# Side-chain replacements in a minibinder against a CopG-like protein

The binder covers a largely helical surface of a CopG-like ribbon-helix-helix domain-containing protein from Chloroflexota. A long target helix, lined with leucine, isoleucine and alanine among polar residues, runs through the site, with loops on its flanks.

Target: MTLQTVTLHLPEDLYQRLQRAAKLTYRSVDEVVVTTINATLVAPPNLPSELADELAAMRLSSDDALWAAAQPSLSPAEAHRLKQINHTAGERPLSHSEAVEQETLLKAYHHSILRRAQALAILAQRGHTVSPENLAPASSL

Starting 66-residue binder: MTFWERYYERVRDGFEAVLRYLAGPISADDALDLIEDAPAPFPGFEPAREIFDRLRRIVEAFRERR

In silico complex, binder last:
Amino acid sequence: MTLQTVTLHLPEDLYQRLQRAAKLTYRSVDEVVVTTINATLVAPPNLPSELADELAAMRLSSDDALWAAAQPSLSPAEAHRLKQINHTAGERPLSHSEAVEQETLLKAYHHSILRRAQALAILAQRGHTVSPENLAPASSL
Amino acid sequence: MTFWERYYERVRDGFEAVLRYLAGPISADDALDLIEDAPAPFPGFEPAREIFDRLRRIVEAFRERR
């Protein structure tokens, strides 16, 4: 295991809280810091690693970034195209290029849904009002 | 409505259940009931099962923190 070193300048009240937590748990301050970072950045299992890391890191995002993440990632054109391909797939076999396009758009749709749900959950946890009226209109075709 | 259109809508409906729970009209138990699995749209499309599990986990985690 390769350890990396990071030097931090901490506000005094945060340092005092870390010291108290370390004392209460019989740990060093650096152990408390590492434990806290690990607990905050736990990646969800069974997702592609890039997406899992993104979802975990959203807990560190600003409110503005979370409201942006709560928006659909698919453009109206991409959403329309996915609906078109989904309809076509029920009527005839897709060509190779159509099947590749469908899979790409469906993965983007899944990613968008998970990112939006995570962002809204974090915003609600921070005390923001989450409602359909506060979101951009759902993409509809 | 085709199988693919129903799949797309089942995912959308699961997201809307999460939204309605976070907004407050429905309970966590109601939201979890509304998040229903759908068959994978192709064999080996791994995200299909995982998206519904992940949506349910978001509801459960939010409930635990309240």

Every structure and outcome here is a prediction, as none of these binders was made or tested. Each step alters the template, meaning the best design so far. Replaced residues belong to the binder, and the partners they touch belong to the target.

## Step 1: W4F + F62Y

Problem: W4, in the first helix, rests against N86, A89 and Q102; F62, in the third, meets A124 and Q125. What do different rings do?

Solution: The variant is a far poorer predicted binder. F4 retains only N86, and Y62 just grazes A124. Thinner contact at both ends may explain the loss.

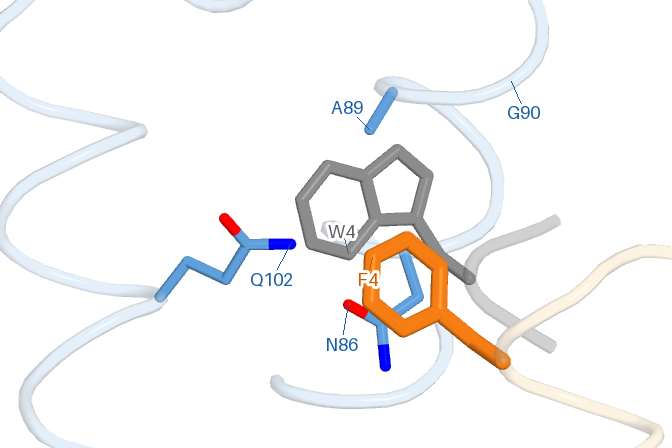
W4F near N86, A89 and Q102, with the old side chain gray, the new one orange and target residues blue. These views use one predicted model apiece and draw its polar contacts as dashes; only those that persist from model to model count as bonds in the text.

## Step 2: Y8M + A48Y

Problem: Y8, in the first helix, touches L82, K83 and Y109; A48, in the third, skims H110. What happens when one loses a ring and the other gains one?

Solution: Predicted binding is about unchanged. M8 lies against L82, Y109 and L141, while Y48 reaches L106. Binder residues Y7 and P41 lose L106, so gains and losses may cancel.

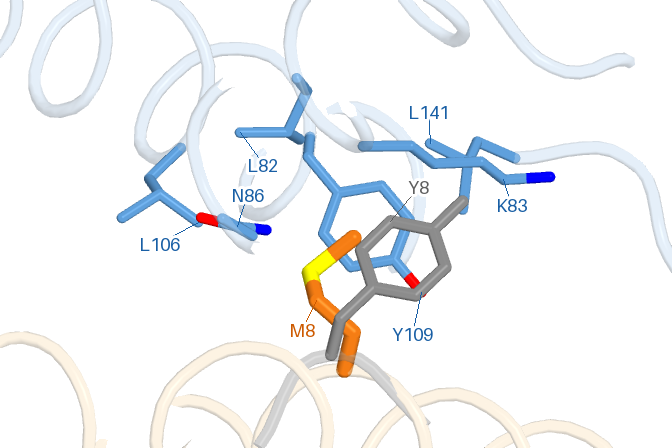
Y8M among L82, K83, Y109 and L141.

## Step 3: Y8W + E50A

Problem: Y8 also hydrogen-bonds with Y109 through a backbone atom, and E50, in the third helix, touches loop residue N46. How does this pair fare?

Solution: It is expected to make little difference. W8 contacts L82, L106 and Y109 and hydrogen-bonds to N86, while A50 hardly reaches the loop. Position 8 seems to accept varied hydrophobic shapes.

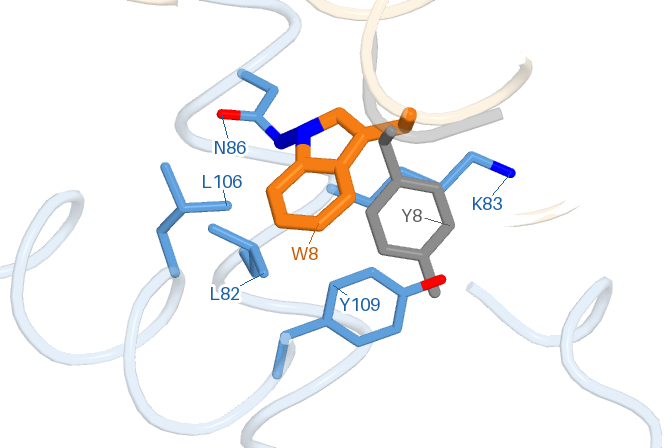
Y8W beside L82, N86, L106 and Y109.

## Step 4: F42Y + L55V

Problem: F42, in a binder loop, touches Q102; L55, in the third helix, meets I113. What follows from adding a hydroxyl and shortening the leucine?

Solution: The pair is expected to hurt badly. The binder can no longer be placed reliably, so contacts cannot say which replacement is responsible.

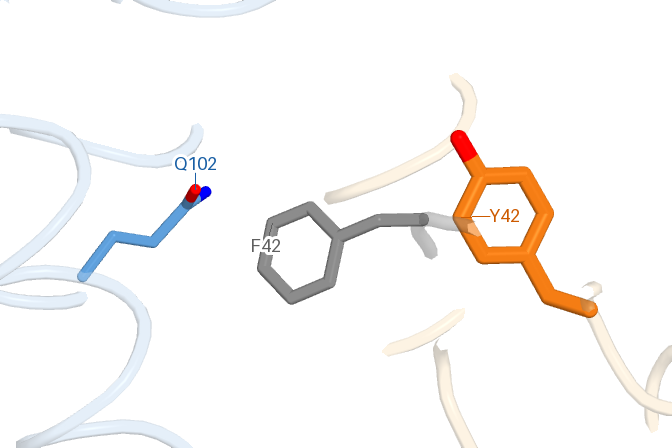
F42Y near Q102, with the variant laid onto the earlier design's pose.

## Step 5: A23G + F42W

Problem: A23, in the first helix, brushes V130 and S131, and F42 leans on Q102. How do glycine and tryptophan compare?

Solution: They give a poorer predicted binder. G23 still brushes V130, but W42 finds no consistent partner. The larger ring may fit badly, or glycine may loosen the helix.

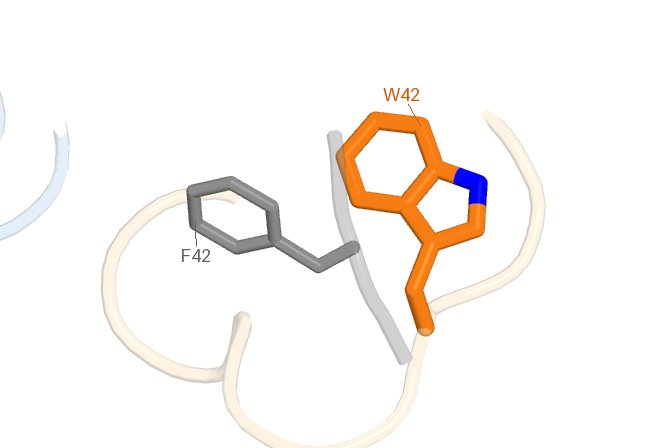
F42W, with the old binder laid onto the new pose and no target residue close enough to draw.

## Step 6: W4S + A48T + R54V + I58V

Problem: W4 covers N86, A89 and Q102. Along the third helix, A48 skims H110, R54 touches P44 and L114, and I58 meets A117. What do mostly smaller side chains do?

Solution: They are expected to hurt. S4 keeps N86 and hydrogen-bonds to Q102, T48 has no lasting contact, V54 touches L47 and L114, and V58 keeps A117. Less buried surface is a plausible cause.

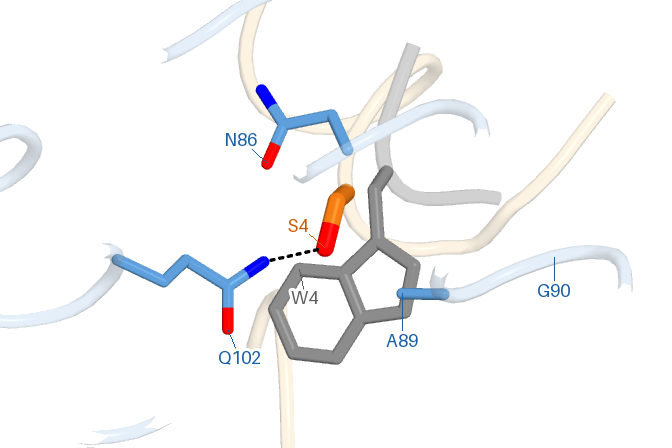
W4S near N86, A89 and Q102.

## Step 7: E5R + Y8A

Problem: E5, in the first helix, touches N86 and hydrogen-bonds to H87, while Y8 spans L82, K83 and Y109. What if the charge flips and the ring goes?

Solution: The result is a poorer predicted binder. R5 loses its partners, and A8 touches only L141. Alanine probably leaves hydrophobic surface uncovered, though the charge reversal may also cost something.

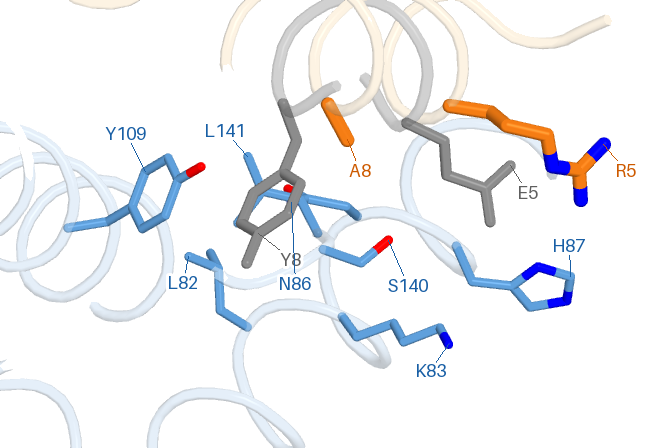
Y8A and E5R near L82, N86, H87, Y109 and L141.

## Step 8: Y8I + F62V

Problem: Y8 lies against L82, K83 and Y109, and F62 against A124 and Q125. Do branched aliphatic side chains suit these places?

Solution: This is a better predicted binder, and it becomes the template. I8 keeps Y109, V62 settles against A121 and Q125, and the binder's R12 gains L141. Compact side chains may let the helices nestle better, but neither replacement can be credited alone.

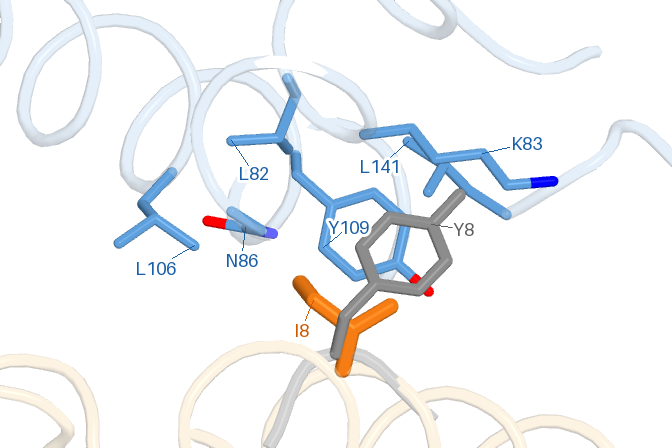
Y8I among L82, L106, Y109 and L141.

## Step 9: I8E + F45L + E50Q + L55W

Problem: I8 touches Y109, E50 touches N46, and L55 touches I113. F45, in the binder loop, covers L106, K107 and H110. What is the combined effect?

Solution: A far poorer predicted binder emerges. E8 trades Y109 for L141, and L45 loses steady contact. Q50 hydrogen-bonds to the N46 backbone, and W55 keeps I113. Likely costs are a charge in hydrophobic surroundings and the missing loop ring.

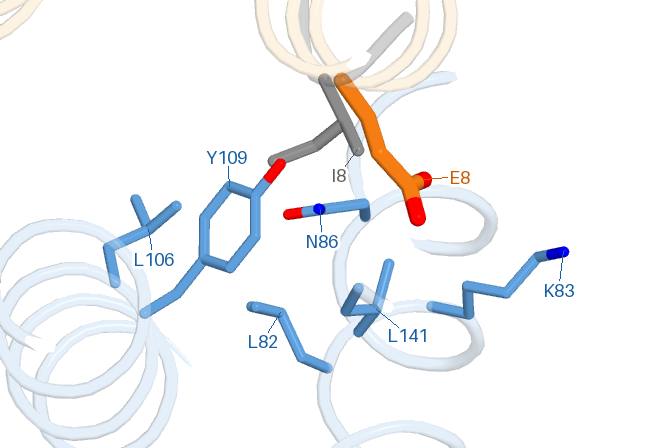
I8E near L82, L106, Y109 and L141.

## Step 10: I51G + V62Y

Problem: I51, in the third helix, sits against H110, I113 and L114; V62 meets A121 and Q125. What if one shrinks and the other grows?

Solution: This is expected to hurt greatly. The binder shifts, G51 scarcely touches L114 and A117, and Y62 hydrogen-bonds to the H128 backbone. Glycine probably hollows out the central contact, and tyrosine at 62 again accompanies a large loss.

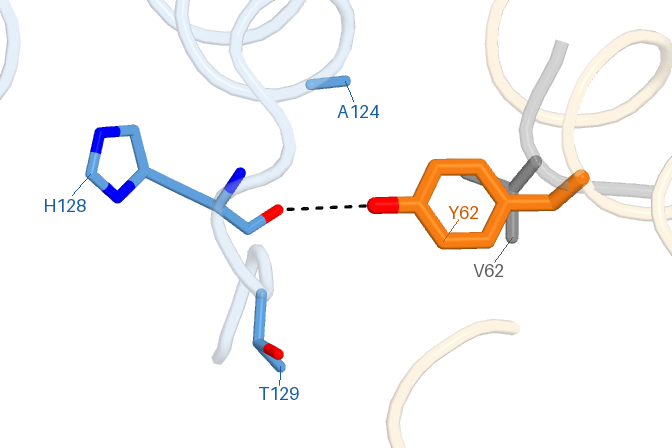
V62Y near A124, H128 and T129, with the old binder laid onto the new pose.

## Step 11: W4K + R54T + R57W + A61Q

Problem: W4 touches N86, A89 and Q102, and R54 touches P44 and L114. Further along the third helix, R57 has no steady partner and A61 grazes Q125. How does this set compare?

Solution: It is expected to help, and all four replacements enter the template. W57 spreads over V42, A43, P44 and P45, and Q61 makes a backbone hydrogen bond with Q125. K4 keeps N86 and A89 and hydrogen-bonds to Q102, while T54 retains the arginine's partners. Burying the proline-rich loop under tryptophan is an attractive explanation, though no variant isolates it.

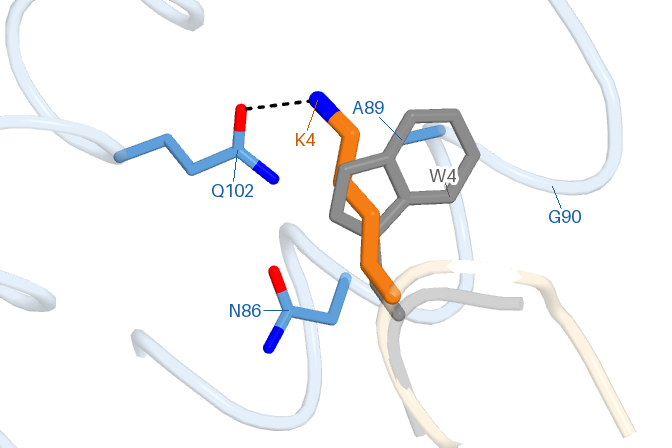
W4K beside N86, A89 and Q102.

## Step 12: Y7V + I51V

Problem: Y7, in the first helix, touches L106 and hydrogen-bonds to H110; I51 contacts H110, I113 and L114. Can valine stand in for both?

Solution: Predicted binding stays about level. V7 only skims H110, and V51 keeps H110 and L114. The tyrosine's hydrogen bond appears dispensable here.

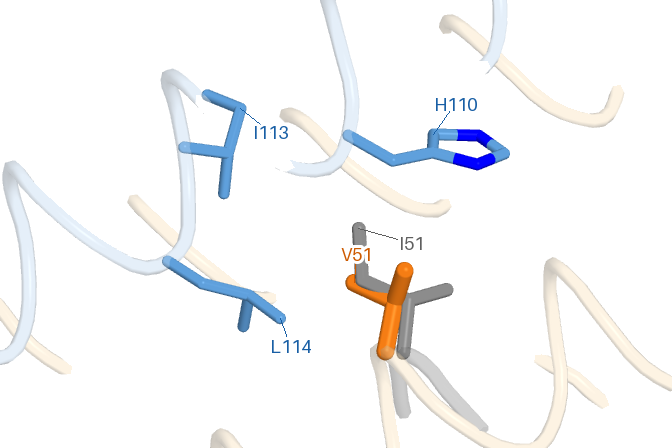
I51V against H110, I113 and L114.

## Step 13: Y7F + A48R + E50D + L55F

Problem: Y7 hydrogen-bonds to H110, which A48 skims. In this template, E50 touches L47 and L55 touches L114. What do these replacements bring?

Solution: They make a poorer predicted binder. F7 still touches H110, R48 hydrogen-bonds to it, D50 keeps L47, and F55 reaches I113, L114 and A117. These contacts do not readily explain the loss.

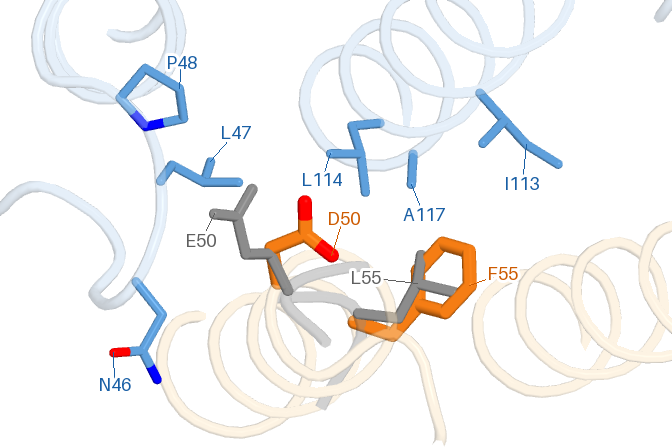
L55F and E50D near N46, L47, I113, L114 and A117.

## Step 14: K4H + R12M + F15W + R65M

Problem: In the first helix, K4 hydrogen-bonds to Q102, R12 touches L141, and F15 covers I113, R116 and A117. R65, in the third, hydrogen-bonds to the A39 backbone but lies near the like-charged R59. What does less positive charge and a larger ring do?

Solution: Little change in binding is expected. H4 touches N86 and Q102, M12 meets Y109 and A138, W15 swaps A117 for L135, and M65 rests on R59 and Q125. Relieved repulsion may be offset by lost hydrogen bonds.

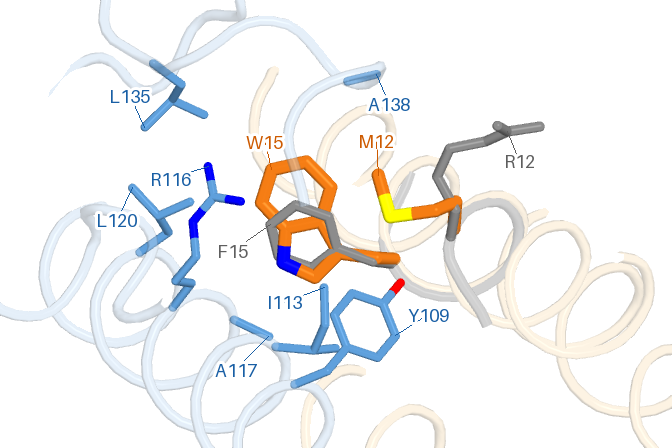
F15W and R12M near Y109, I113, R116, L135 and A138.

## Step 15: E50R + L55F + I58V + R65H

Problem: E50 touches L47, L55 touches L114, I58 meets A117 and Q118, and R65 contacts A39 and Q125. How does the altered third helix fare?

Solution: It is neither a better nor a poorer predicted binder. R50 hydrogen-bonds to the N46 backbone and H65 to Q125. F55 adds I113 and A117 as V58 draws back, so bulk may simply be redistributed.

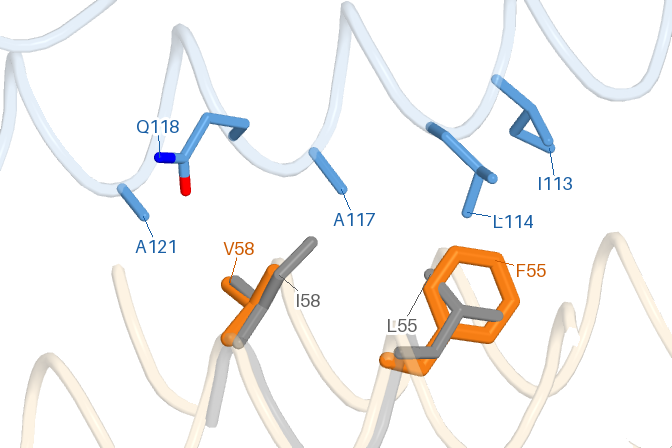
L55F and I58V beside I113, L114, A117, Q118 and A121.

## Step 16: E16I + R66I

Problem: E16, in the first helix, has no consistent partner, and terminal R66 brushes A124. Does isoleucine change anything?

Solution: The expected effect is negligible. Neither isoleucine holds a target contact, so the added hydrophobic surface probably stays exposed.

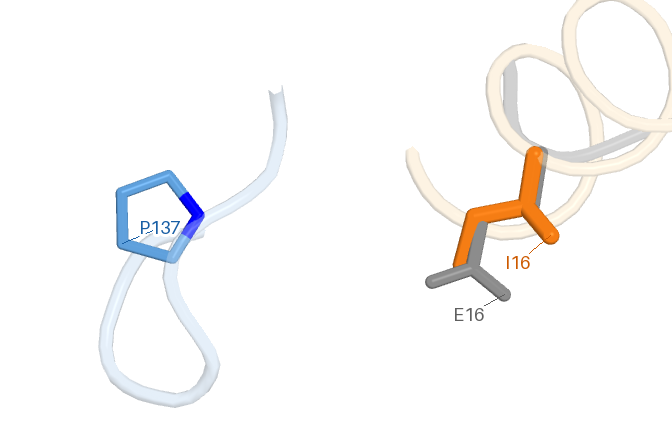
E16I near P137.

## Step 17: K4D + R12N

Problem: K4 touches N86 and A89 and hydrogen-bonds to Q102; R12 leans on L141. What do shorter polar residues do?

Solution: Predicted binding hardly moves. D4 loses steady contact, while N12 hydrogen-bonds to Y109. The lysine's contacts may matter little, or the new bond may compensate.

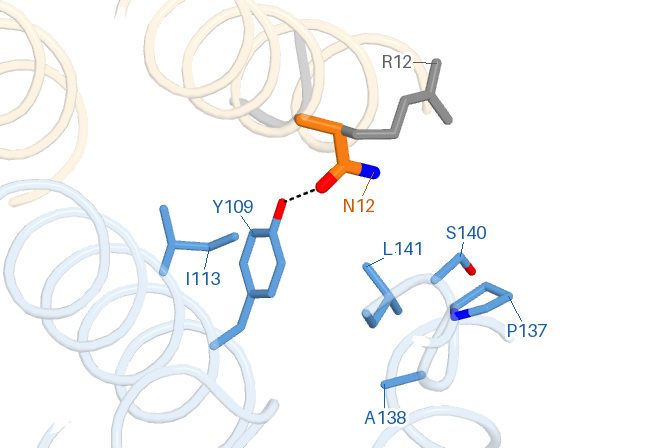
R12N near Y109, A138 and L141.

## Step 18: I8M + I51V

Problem: In this template, I8 touches L82, L106, Y109 and L141, and I51 touches H110, I113 and L114. How do other hydrophobic residues compare?

Solution: The variant is a comparable predicted binder. M8 gives up L141 and V51 gives up I113. Both probably still cover enough nonpolar surface.

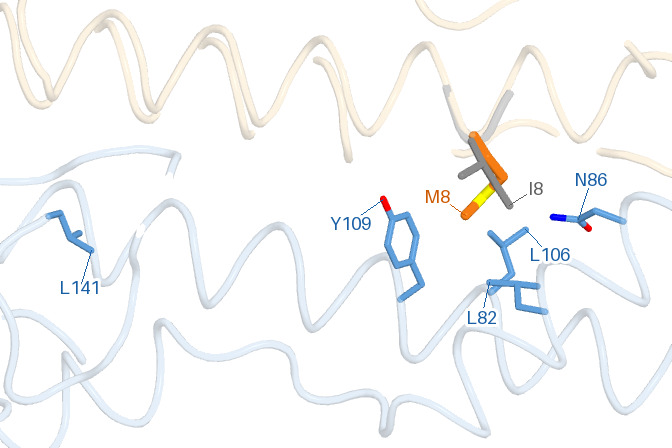
I8M among L82, L106, Y109 and L141.

## What the target asks of a binder

The best design is the template from step 11, a better predicted binder than the start, with a confidently modelled interface. It carries W4K + Y8I + R54T + R57W + A61Q + F62V.

Final binder: MTFKERYIERVRDGFEAVLRYLAGPISADDALDLIEDAPAPFPGFEPAREIFDTLRWIVEQVRERR

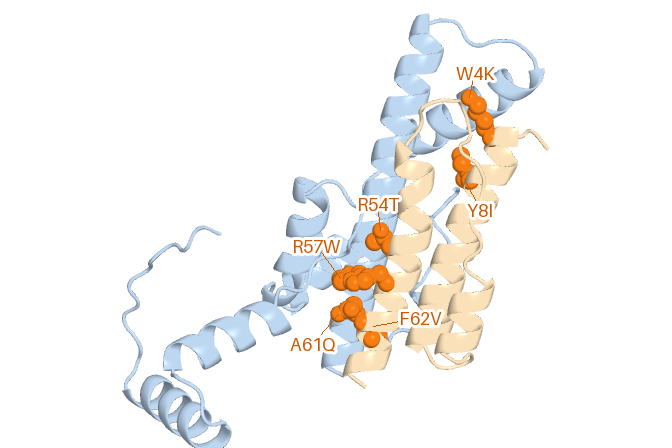
The final complex, with the target pale blue, the binder pale orange and side chains that differ from the start as orange spheres.

The predictions favor hydrophobic cover along the target helix from L106 to A121, supplied by binder residues I8, V11, F15, L22, I51, L55 and I58. Position 8 takes isoleucine or methionine, and position 51 isoleucine or valine. The favored design also keeps phenylalanine at loop positions 42 and 45, sets tryptophan 57 against the target's V42 to P45, and has glutamine 61 and a compact valine 62 beside the target's Q125. Binder positions 4, 12, 50 and 65 tolerate varied side chains, and extra hydrophobicity at 16 and 66 brings no predicted gain.

The predictions argue against alanine or glutamate at binder position 8, glycine at 51, tyrosine at 62, valine or tryptophan at 55, and the tested substitutes for the loop phenylalanines. Each came with other replacements, so these cautions are inferences from combinations.